# Reshaping an antibody against a chalcone isomerase domain protein

Our target is a chalcone isomerase domain-containing protein from Pseudoalteromonas. Its site combines a hydrophobic turn, a largely polar loop and a charged helical face.

Here is the target: MQRVIFAFLMLLFSTQGFASTSTLVNQFIENPQQVGKTSRMTYLFWDVYDASLYAPQGVYSQDQPFVLALRYLRELDGKEIAKRSLKEIEKQGFTNSSQGERWLAEMEKIFPNVSKGTMLFGVRTPGGTTQFYQDKKLIGEVKDSEFTTRFFNIWLGEKTSEPAMRAELLGLK

And here is our starting antibody Fv: VH: QVQLVQSGAEVKKPGASVKVSCKAFGYTKRNDYIHWVRQAPGQGLEWVGWIGPGSGDTRYAQKFQGRVTMTRDTSISTAYMELSRLRSDDTAVYYCARLRLLADEYTFSWGQGTMVTVSS VL: DIQMTQSPSSVSASVGDRVTIACQASQYIKDALNWYQQRPGKAPQLLIYAASNLSSGVPSRFSGSGSGTDFTLTINSLQPEDFATYYCQQLKNLPLTFGGGTKLEIK

Predicted starting complex, target first:
């Protein structure tokens, strides 16, 4: 009796982790499935986060809803994440510095400080906007279709600085 | 801009422990890591490990596992490196250095160094 | 571990000379490489970061080049203050590792 109860509690703890991830993504898009596989972002010698891409029926299209889920492995200032995001956008050929400064200001308002285990979700909405969630909580939205394209192209664009990561996220060979 | 100021020189006998401090002055971020690097007299540079001031996460070079402990006191912006069971070949200048995660410049900012002499 | 092989171990040169120091990584590190100058009794000072970028305040007679596994520090028109020991360091993987150093001596 006690051994069965202990094993059941251990199983519940394990399944809680899986249910939390799957439950959160289900709230953002219809019938989400992972498109490729989970990919780890590294910076120099640091492991920074694990990323996973979800889309309806597991089929990614730039013009359709999807979710990029990030699970952070290190502490970072939200403002530093915002600055890095703009630099990655610029690396892919974006040159409009005044628009870049406006996007940076938006991201700095939205992006929280993160720590190990922090879950952030970027959602490409049906309307072509970007919603940001921390767990279940909407923490901001950028209603700008060019931002939405360029922001998610940090990971998913053909000119990404991380082509191996892109291939993993999209399930490419 | 951060400035790192280390504790003064130490003379120790074999078998003792030493604890070196590294105080950060100026603007710091929760993605600033403090690394420790040593240099024996007339020798090159050797990485000892790092500690994350915000998280307290540590990583040590395998050579020092079991003898080094890195800690921090966030209330006074100070990191510490303690090396135990000292040997004569631990005689070196010990540097702390800051490296910022996600900075473009890959830039260490170095403390002035702390001479630790181990002699019988 | 990534081994950093630095050559030569020492160079004798005169003021005004051009000196080239090589550093080779045992595996691919892209541009995750720094160069340091160390004067006797002082902490290392950053010269070049990310293989080729001058640190603030470093004279333009210093330059860095290379990517992948092979890197070079060049000092044009040596000055008296340039006689020091130089180290490369990789920042791609832990443990962080340094080249063995190049001592630049006055001829």
């Amino acid at each position: 009796m006690q051994r069965v109860i202990f094993a059941f509690l251990m199983l519940l703890f394990s399944t809680q982790g899986f249910a939390s991830t799957s439950t959160l993504v289900n709230q953002f898009i219809e019938n989400p499935q992972q498109v490729g596989k989970t990919s780890r972002m590294t910076y120099l010698f640091w492991d920074v986060y694990d990323a996973s891409l979800y889309a309806p029926q597991g089929v990614y299209s730039q013009d359709q809803p999807f979710v990029l889920a990030l699970r952070y492995l290190r502490e970072l200032d939200g403002k530093e994440i915002a600055k890095r995001s703009l630099k990655e956008i610029e690396k892919q050929g974006f040159t409009n510095s005044s628009q870049g400064e406006r996007w940076l200001a938006e991201m700095e308002k939205i992006f929280p400080n993160v720590s190990k285990g922090t879950m952030l979700f970027g959602v490409r909405t049906p309307g072509g906007t970007t919603q940001f969630y921390q767990d279940k909580k909407l923490i901001g939205e950028v209603k700008d279709s060019e931002f939405t394209t360029r922001f998610f192209n940090i990971w998913l664009g053909e000119k990404t600085s991380e082509p191996a990561m892109r291939a993993e996220l999209l399930g490419l060979k | 801009q951060v400035q790192l100021v280390q504790s003064g020189a130490e003379v120790k006998k074999p078998g003792a422990s030493v604890k070196v401090s590294c105080k950060a002055f100026g603007y710091t971020k929760r993605n600033d890591y403090i690394h420790w690097v040593r240099q024996a007299p007339g020798q090159g540079l050797e990485w000892v490990g790092w500690i994350g001031p915000g998280s307290g996460d540590t990583r040590y070079a395998q050579k020092f596992q079991g003898r080094v402990t890195m800690t921090r006191d966030t209330s006074i912006s100070t990191a510490y490196m303690e090396l135990s069971r000292l040997r004569s070949d631990d005689t070196a200048v010990y540097y702390c250095a800051r490296l910022r995660l996600l900075a473009d410049e890959y830039t260490f900012s170095w403390g002035q160094g702390t001479m630790v002499t181990v002699s019988s | 571990d990534i081994q950093m092989t630095q050559s030569p171990s020492s160079v004798s040169a005169s003021v005004g000379d051009r000196v080239t120091i090589a550093c080779q990584a045992s595996q691919y590190i892209k541009d995750a490489l720094n160069w340091y100058q160390q004067r006797p009794g002082k902490a290392p000072q950053l010269l070049i970061y990310a293989a080729s970028n001058l640190s603030s305040g470093v004279p333009s007679r210093f330059s860095g080049s290379g990517s992948g596994t092979d890197f070079t520090l060049t000092i044009n028109s040596l000055q008296p203050e340039d006689f020091a020991t130089y180290y490369c360091q990789q920042l791609k993987n832990l443990p962080l590792t340094f080249g063995g150093g190049t001592k630049l001596e006055i001829k």

On the target, the turn spans Tyr43, Leu44, Phe45 and Trp46, the loop runs from Arg74 to Asp77, and the helical face carries Glu80, Lys83, Arg84, Lys87 and Lys91. Numbering is sequential along each chain. Antibody residues are labelled heavy or light, and all others belong to the target.

Every structure and binding effect here is computed rather than measured. Each step modifies the best design so far, which we call the reference.

## Heavy His35Met, heavy Gly54Lys and light Leu91Trp

We begin with three replacements. Heavy His35 rests against Phe45, heavy Gly54 grazes Glu75, and light Leu91 lies against Leu44.

The variant is predicted to be a far worse binder than the reference. No reliable pose emerges, so contacts cannot tell us why, though disturbing two neighbours of the turn may spoil its fit.

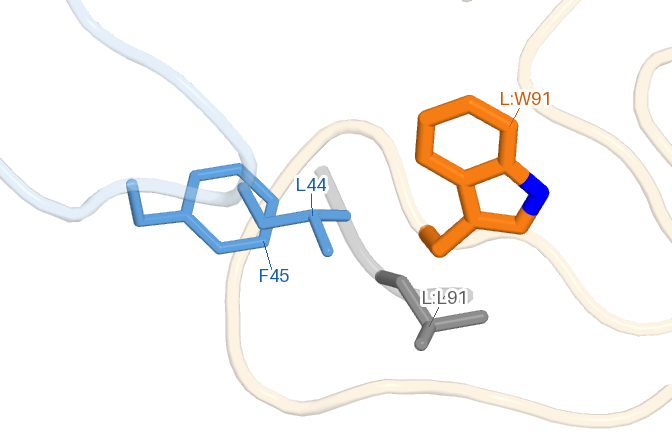
Light Leu91Trp beside Leu44 and Phe45, with the old side chain gray, the new one orange and target residues blue. Dashes in these pictures mark polar contacts in a single prediction; the description keeps to bonds found in a majority of the models.

## Heavy Arg30Tyr, heavy His35Ala and light Leu91Arg

Heavy Arg30, in CDR-H1, forms a salt bridge with Asp77 and touches Asn113. Heavy His35 and light Leu91 meet Phe45 and Leu44, respectively.

With these replacements, the modelled association deteriorates sharply. Again the pose is uncertain. Losing a charge pair could hurt, as could putting arginine beside a hydrophobic patch, but we cannot separate the effects.

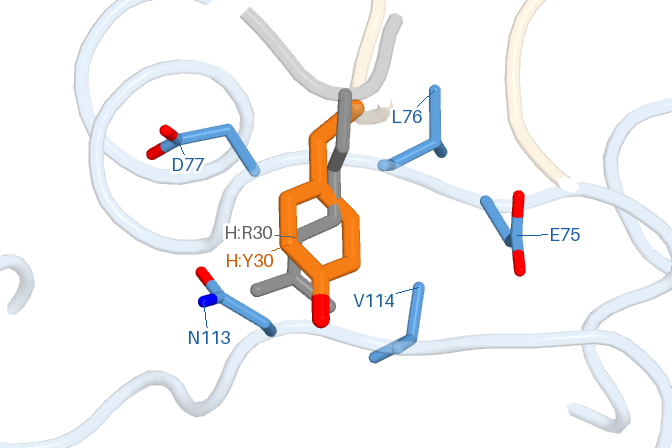
Heavy Arg30Tyr with target residues including Asp77 and Asn113.

## Heavy Arg30Leu

Now heavy Arg30, the partner of Asp77 and Asn113, changes alone.

The predicted interface is worse than that of the reference. Leucine finds no lasting contact, and heavy Leu101 loses touch with Arg74. The acidic Asp77 probably calls for arginine's reach and positive charge.

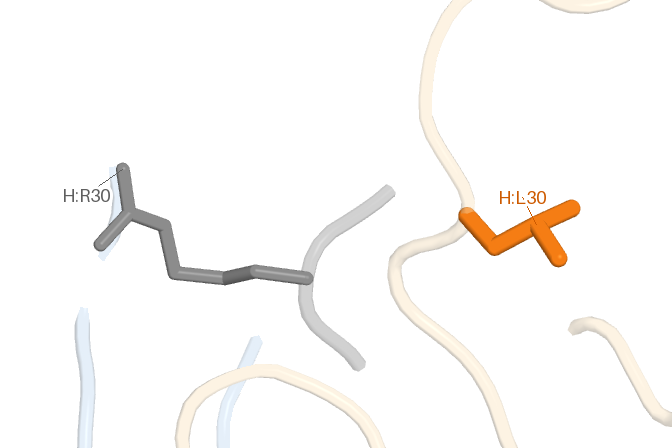
Heavy Arg30Leu, with the old binder laid onto the new pose.

## Heavy Asp104Gln

In CDR-H3, heavy Asp104 forms salt bridges with Arg84 and Lys87.

With glutamine here, predicted binding is down against the reference. Both bridges vanish, and new hydrogen bonds from heavy Tyr33 to Trp46 and Arg74 apparently do not compensate. This basic stretch of helix seems to prefer an acidic partner.

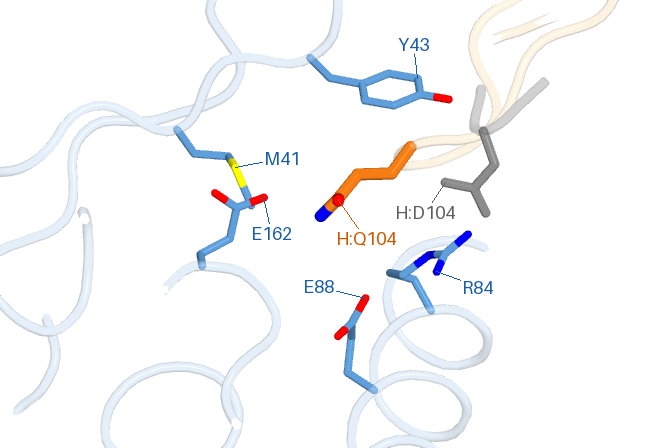
Heavy Asp104Gln near Tyr43, Arg84 and Glu88, with the old binder laid onto the new pose.

## Heavy Gly54His

Still working from the starting design, we take heavy Gly54, in CDR-H2, which only brushes Glu75.

The variant is predicted to engage the target more strongly than the reference does. Histidine lies against Glu75 and hydrogen-bonds to it, probably helping by supplying a polar side chain where there was none. We carry it forward.

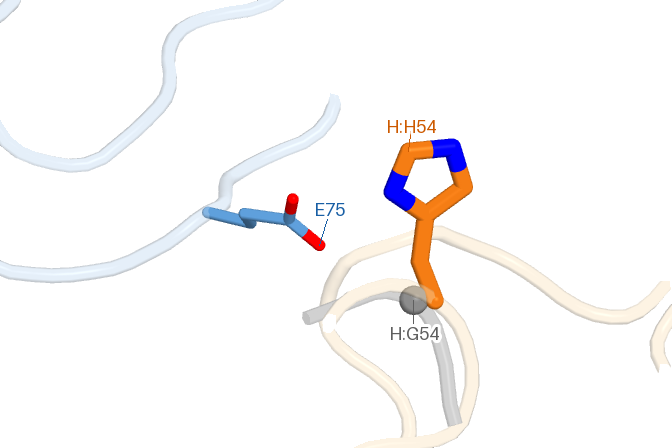
Heavy Gly54His beside Glu75.

## Heavy Glu105Gly and light Leu94Glu

Heavy Glu105 scarcely reaches Tyr43, while light Leu94, in CDR-L3, sits against Phe45.

This variant is expected to be about as good a binder as the reference, which we keep. Both new residues preserve those contacts. Heavy Tyr33 gains hydrogen bonds to Trp46 and Arg74, while heavy Lys29 and heavy Asn31 lose some packing, so gains and losses may cancel.

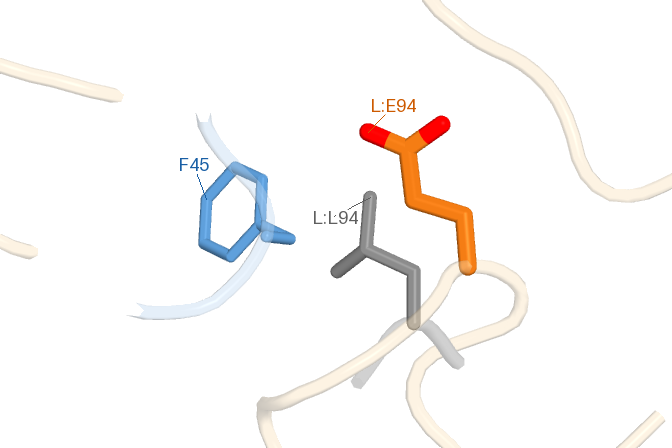
Light Leu94Glu beside Phe45.

## Heavy Asn31His, heavy Ala103Gly and light Leu94Phe

In the reference, heavy Asn31 touches Leu76 and Glu80, heavy Ala103 makes a backbone hydrogen bond to Tyr43, and light Leu94 meets Phe45.

With this trio, the computed association weakens. The phenylalanine still meets Phe45, but the pose shifts: histidine has no steady partner, glycine merely skims Glu80, and heavy Lys29 loses its salt bridge to Glu80. Extra bulk in CDR-H1 or a looser CDR-H3 could be responsible.

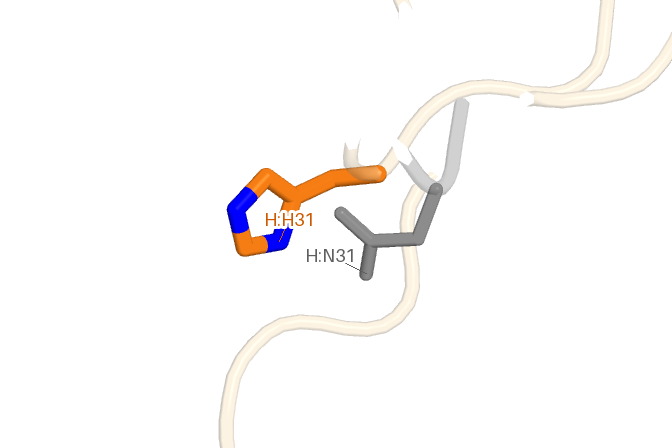
Heavy Asn31His, with the old binder laid onto the new pose.

## Heavy Leu102Asp and heavy Phe108Met

Heavy Leu102 nestles against Tyr43 and Leu76. Heavy Phe108, further along CDR-H3, has no consistent target contact.

The predicted interface is far worse than that of the reference. Methionine also stays off the target, while aspartate ends up near Glu80 in a shifted pose. Trading hydrophobic contact for repulsion between two acids is the likelier cause.

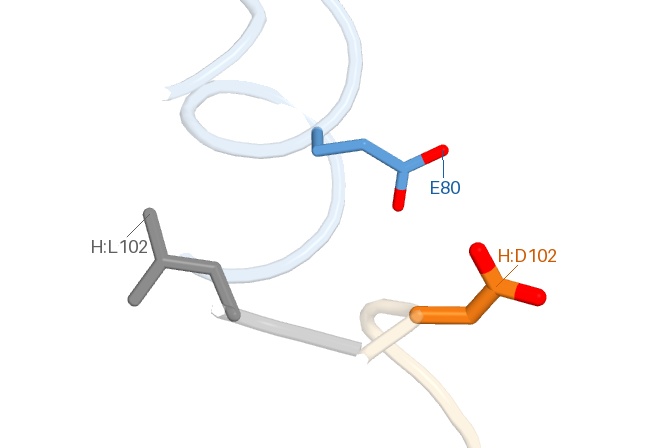
Heavy Leu102Asp near Glu80, with the old binder laid onto the new pose.

## Heavy Asn31Ser, heavy Tyr33Asn and heavy Phe108Met

Heavy Asn31 contacts Leu76 and Glu80, heavy Tyr33 leans on Trp46, and heavy Phe108 has no regular partner on the target.

Predicted binding is up against the reference, so all three replacements go forward. Serine makes a backbone hydrogen bond to Arg74, and asparagine both touches and hydrogen-bonds to Trp46. Nearby, heavy Trp50 reaches Phe45 and heavy Ser55 adds a hydrogen bond to Glu75. Smaller CDR-H1 side chains may let the surfaces settle together, though no single replacement can take the credit.

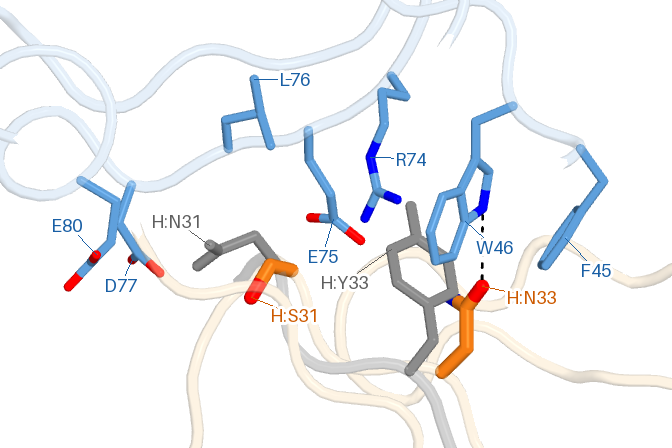
Heavy Asn31Ser and heavy Tyr33Asn with target residues including Trp46, Arg74 and Leu76.

## Heavy Glu105Gly and light Leu94Glu, revisited

This pair returns on the updated reference, where heavy Glu105 has no stable target contact and light Leu94 still touches Phe45.

The variant is modelled to engage the target more strongly than the reference does, and takes its place. Glutamate keeps the Phe45 contact, and glycine grazes Tyr43 and Arg84. Heavy Asp104 gains a salt bridge to Lys91, perhaps because a neighbouring glycine frees the loop. The same pair was neutral earlier, so its value appears to depend on the surrounding sequence.

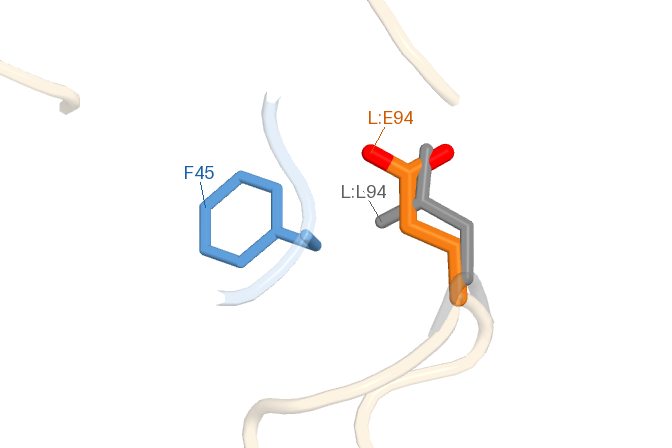
Light Leu94Glu next to Phe45.

## Heavy Leu99Val and light Leu91Tyr

Heavy Leu99, in CDR-H3, presses against Phe45 and Trp46. Light Leu91 now shares a backbone-to-backbone hydrogen bond with Phe45.

This step gives a far worse predicted binder than the reference. Valine still touches both rings, and tyrosine lies against Leu44 and Phe45, but the backbone bond disappears. So do the contact of heavy Trp50 with Phe45 and the bridge to Lys91. The turn seems to need the right shape as well as hydrophobic company.

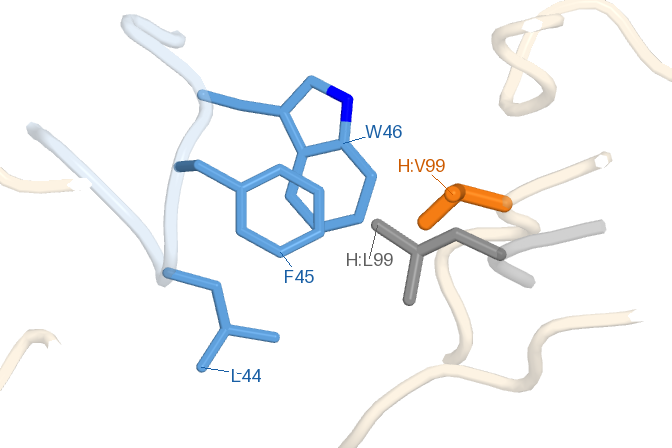
Heavy Leu99Val with Leu44, Phe45 and Trp46.

## Heavy Arg30Ser

By now heavy Arg30 touches Glu75, Leu76, Asp77 and Asn113, makes backbone hydrogen bonds to Arg74 and Asp77, and retains its salt bridge.

With serine, the computed association deteriorates greatly. The new residue holds no steady contact, the pose moves, and heavy Lys29 loses its bridge to Glu80. As with leucine, the result suggests that arginine anchors CDR-H1 to the target loop.

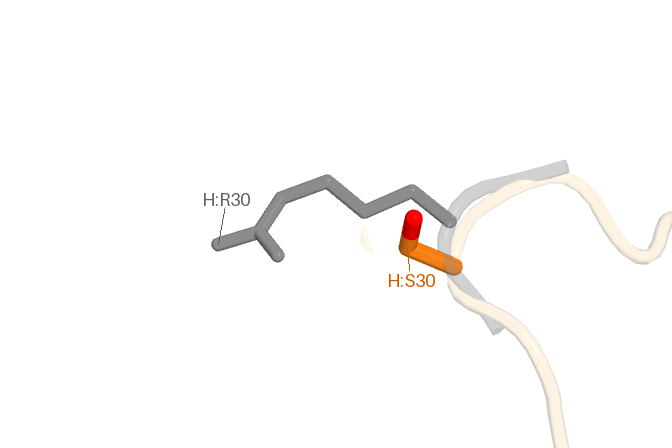
Heavy Arg30Ser, with the old binder laid onto the new pose.

## Heavy Asn33Gly, heavy Ser55Arg and light Lys92Arg

Heavy Asn33 hydrogen-bonds to Trp46, and heavy Ser55 to Glu75. Light Lys92 only skims Thr42, Leu44 and Phe45.

The predicted interface is far poorer than that of the reference. Without a dependable pose, we can only suspect that removing two short hydrogen-bonding side chains is costly, or that arginine crowds the Glu75 region.

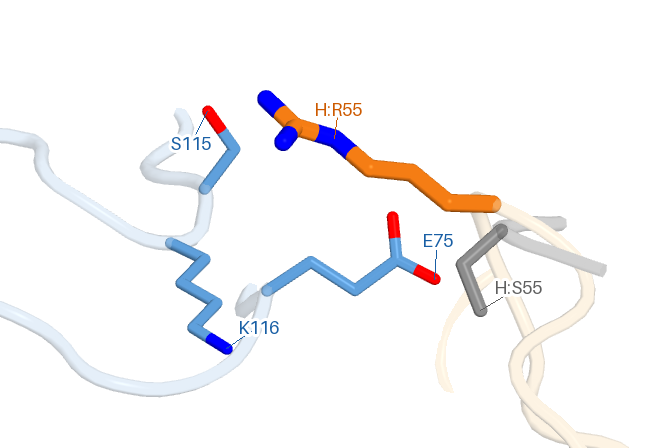
Heavy Ser55Arg near Glu75, Ser115 and Lys116, with the variant laid onto the earlier design's pose.

## Heavy Ser31Ile

In the current reference, heavy Ser31 makes only glancing contact with Trp46, Arg74, Glu75 and Leu76.

With isoleucine, predicted binding falls far below that of the reference. There is no trustworthy pose to inspect, but a branched hydrophobic side chain may not fit so near the polar loop. Even a lightly touching position can have little room to spare.

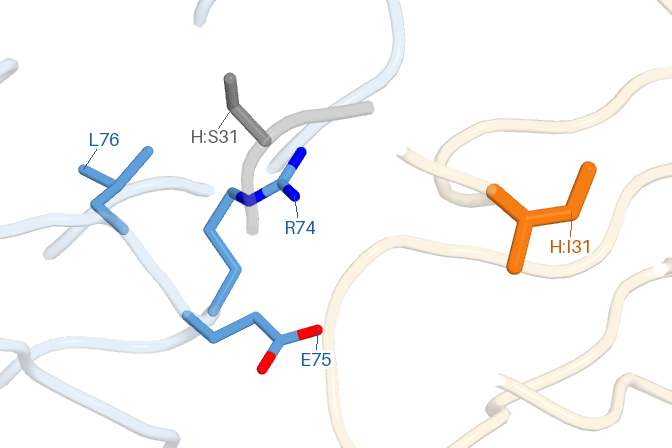
Heavy Ser31Ile near Arg74, Glu75 and Leu76, with the variant laid onto the earlier design's pose.

## The replacements carried forward

The best design combines heavy Asn31Ser, heavy Tyr33Asn, heavy Gly54His, heavy Glu105Gly, heavy Phe108Met and light Leu94Glu. It is predicted to bind far better than the start, with a confidently modelled interface.

Here is its sequence: VH: QVQLVQSGAEVKKPGASVKVSCKAFGYTKRSDNIHWVRQAPGQGLEWVGWIGPHSGDTRYAQKFQGRVTMTRDTSISTAYMELSRLRSDDTAVYYCARLRLLADGYTMSWGQGTMVTVSS VL: DIQMTQSPSSVSASVGDRVTIACQASQYIKDALNWYQQRPGKAPQLLIYAASNLSSGVPSRFSGSGSGTDFTLTINSLQPEDFATYYCQQLKNEPLTFGGGTKLEIK

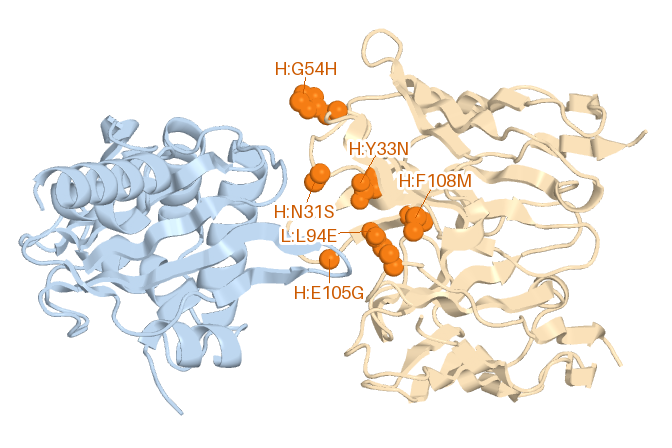
The whole final complex, with the target pale blue, the binder pale orange and side chains that differ from the start as orange spheres.

## What this target wants

At the hydrophobic turn, the predictions favor a closely fitted cradle. Heavy His35, heavy Trp50, heavy Leu99 and light Leu96 surround Phe45, while light Leu91 holds its backbone. Heavy Leu101 and heavy Tyr106 cover the neighbouring residues, and heavy Asn33 offers Trp46 a hydrogen bond.

Along the polar loop, they favor arginine at heavy 30 for Asp77, a small polar residue at heavy 31, and hydrogen-bonding side chains at heavy 54 and 55 for Glu75. On the helix, they favor complementary charges, with heavy Lys29 facing Glu80 and heavy Asp104 facing the basic patch.

They argue against removing the charge at heavy 30 or 104 and against bulk at heavy 31. More tentatively, because these replacements come in groups, they discourage an acid at heavy 102 and any reshaping of heavy 35, heavy 99 or light 91 around Phe45.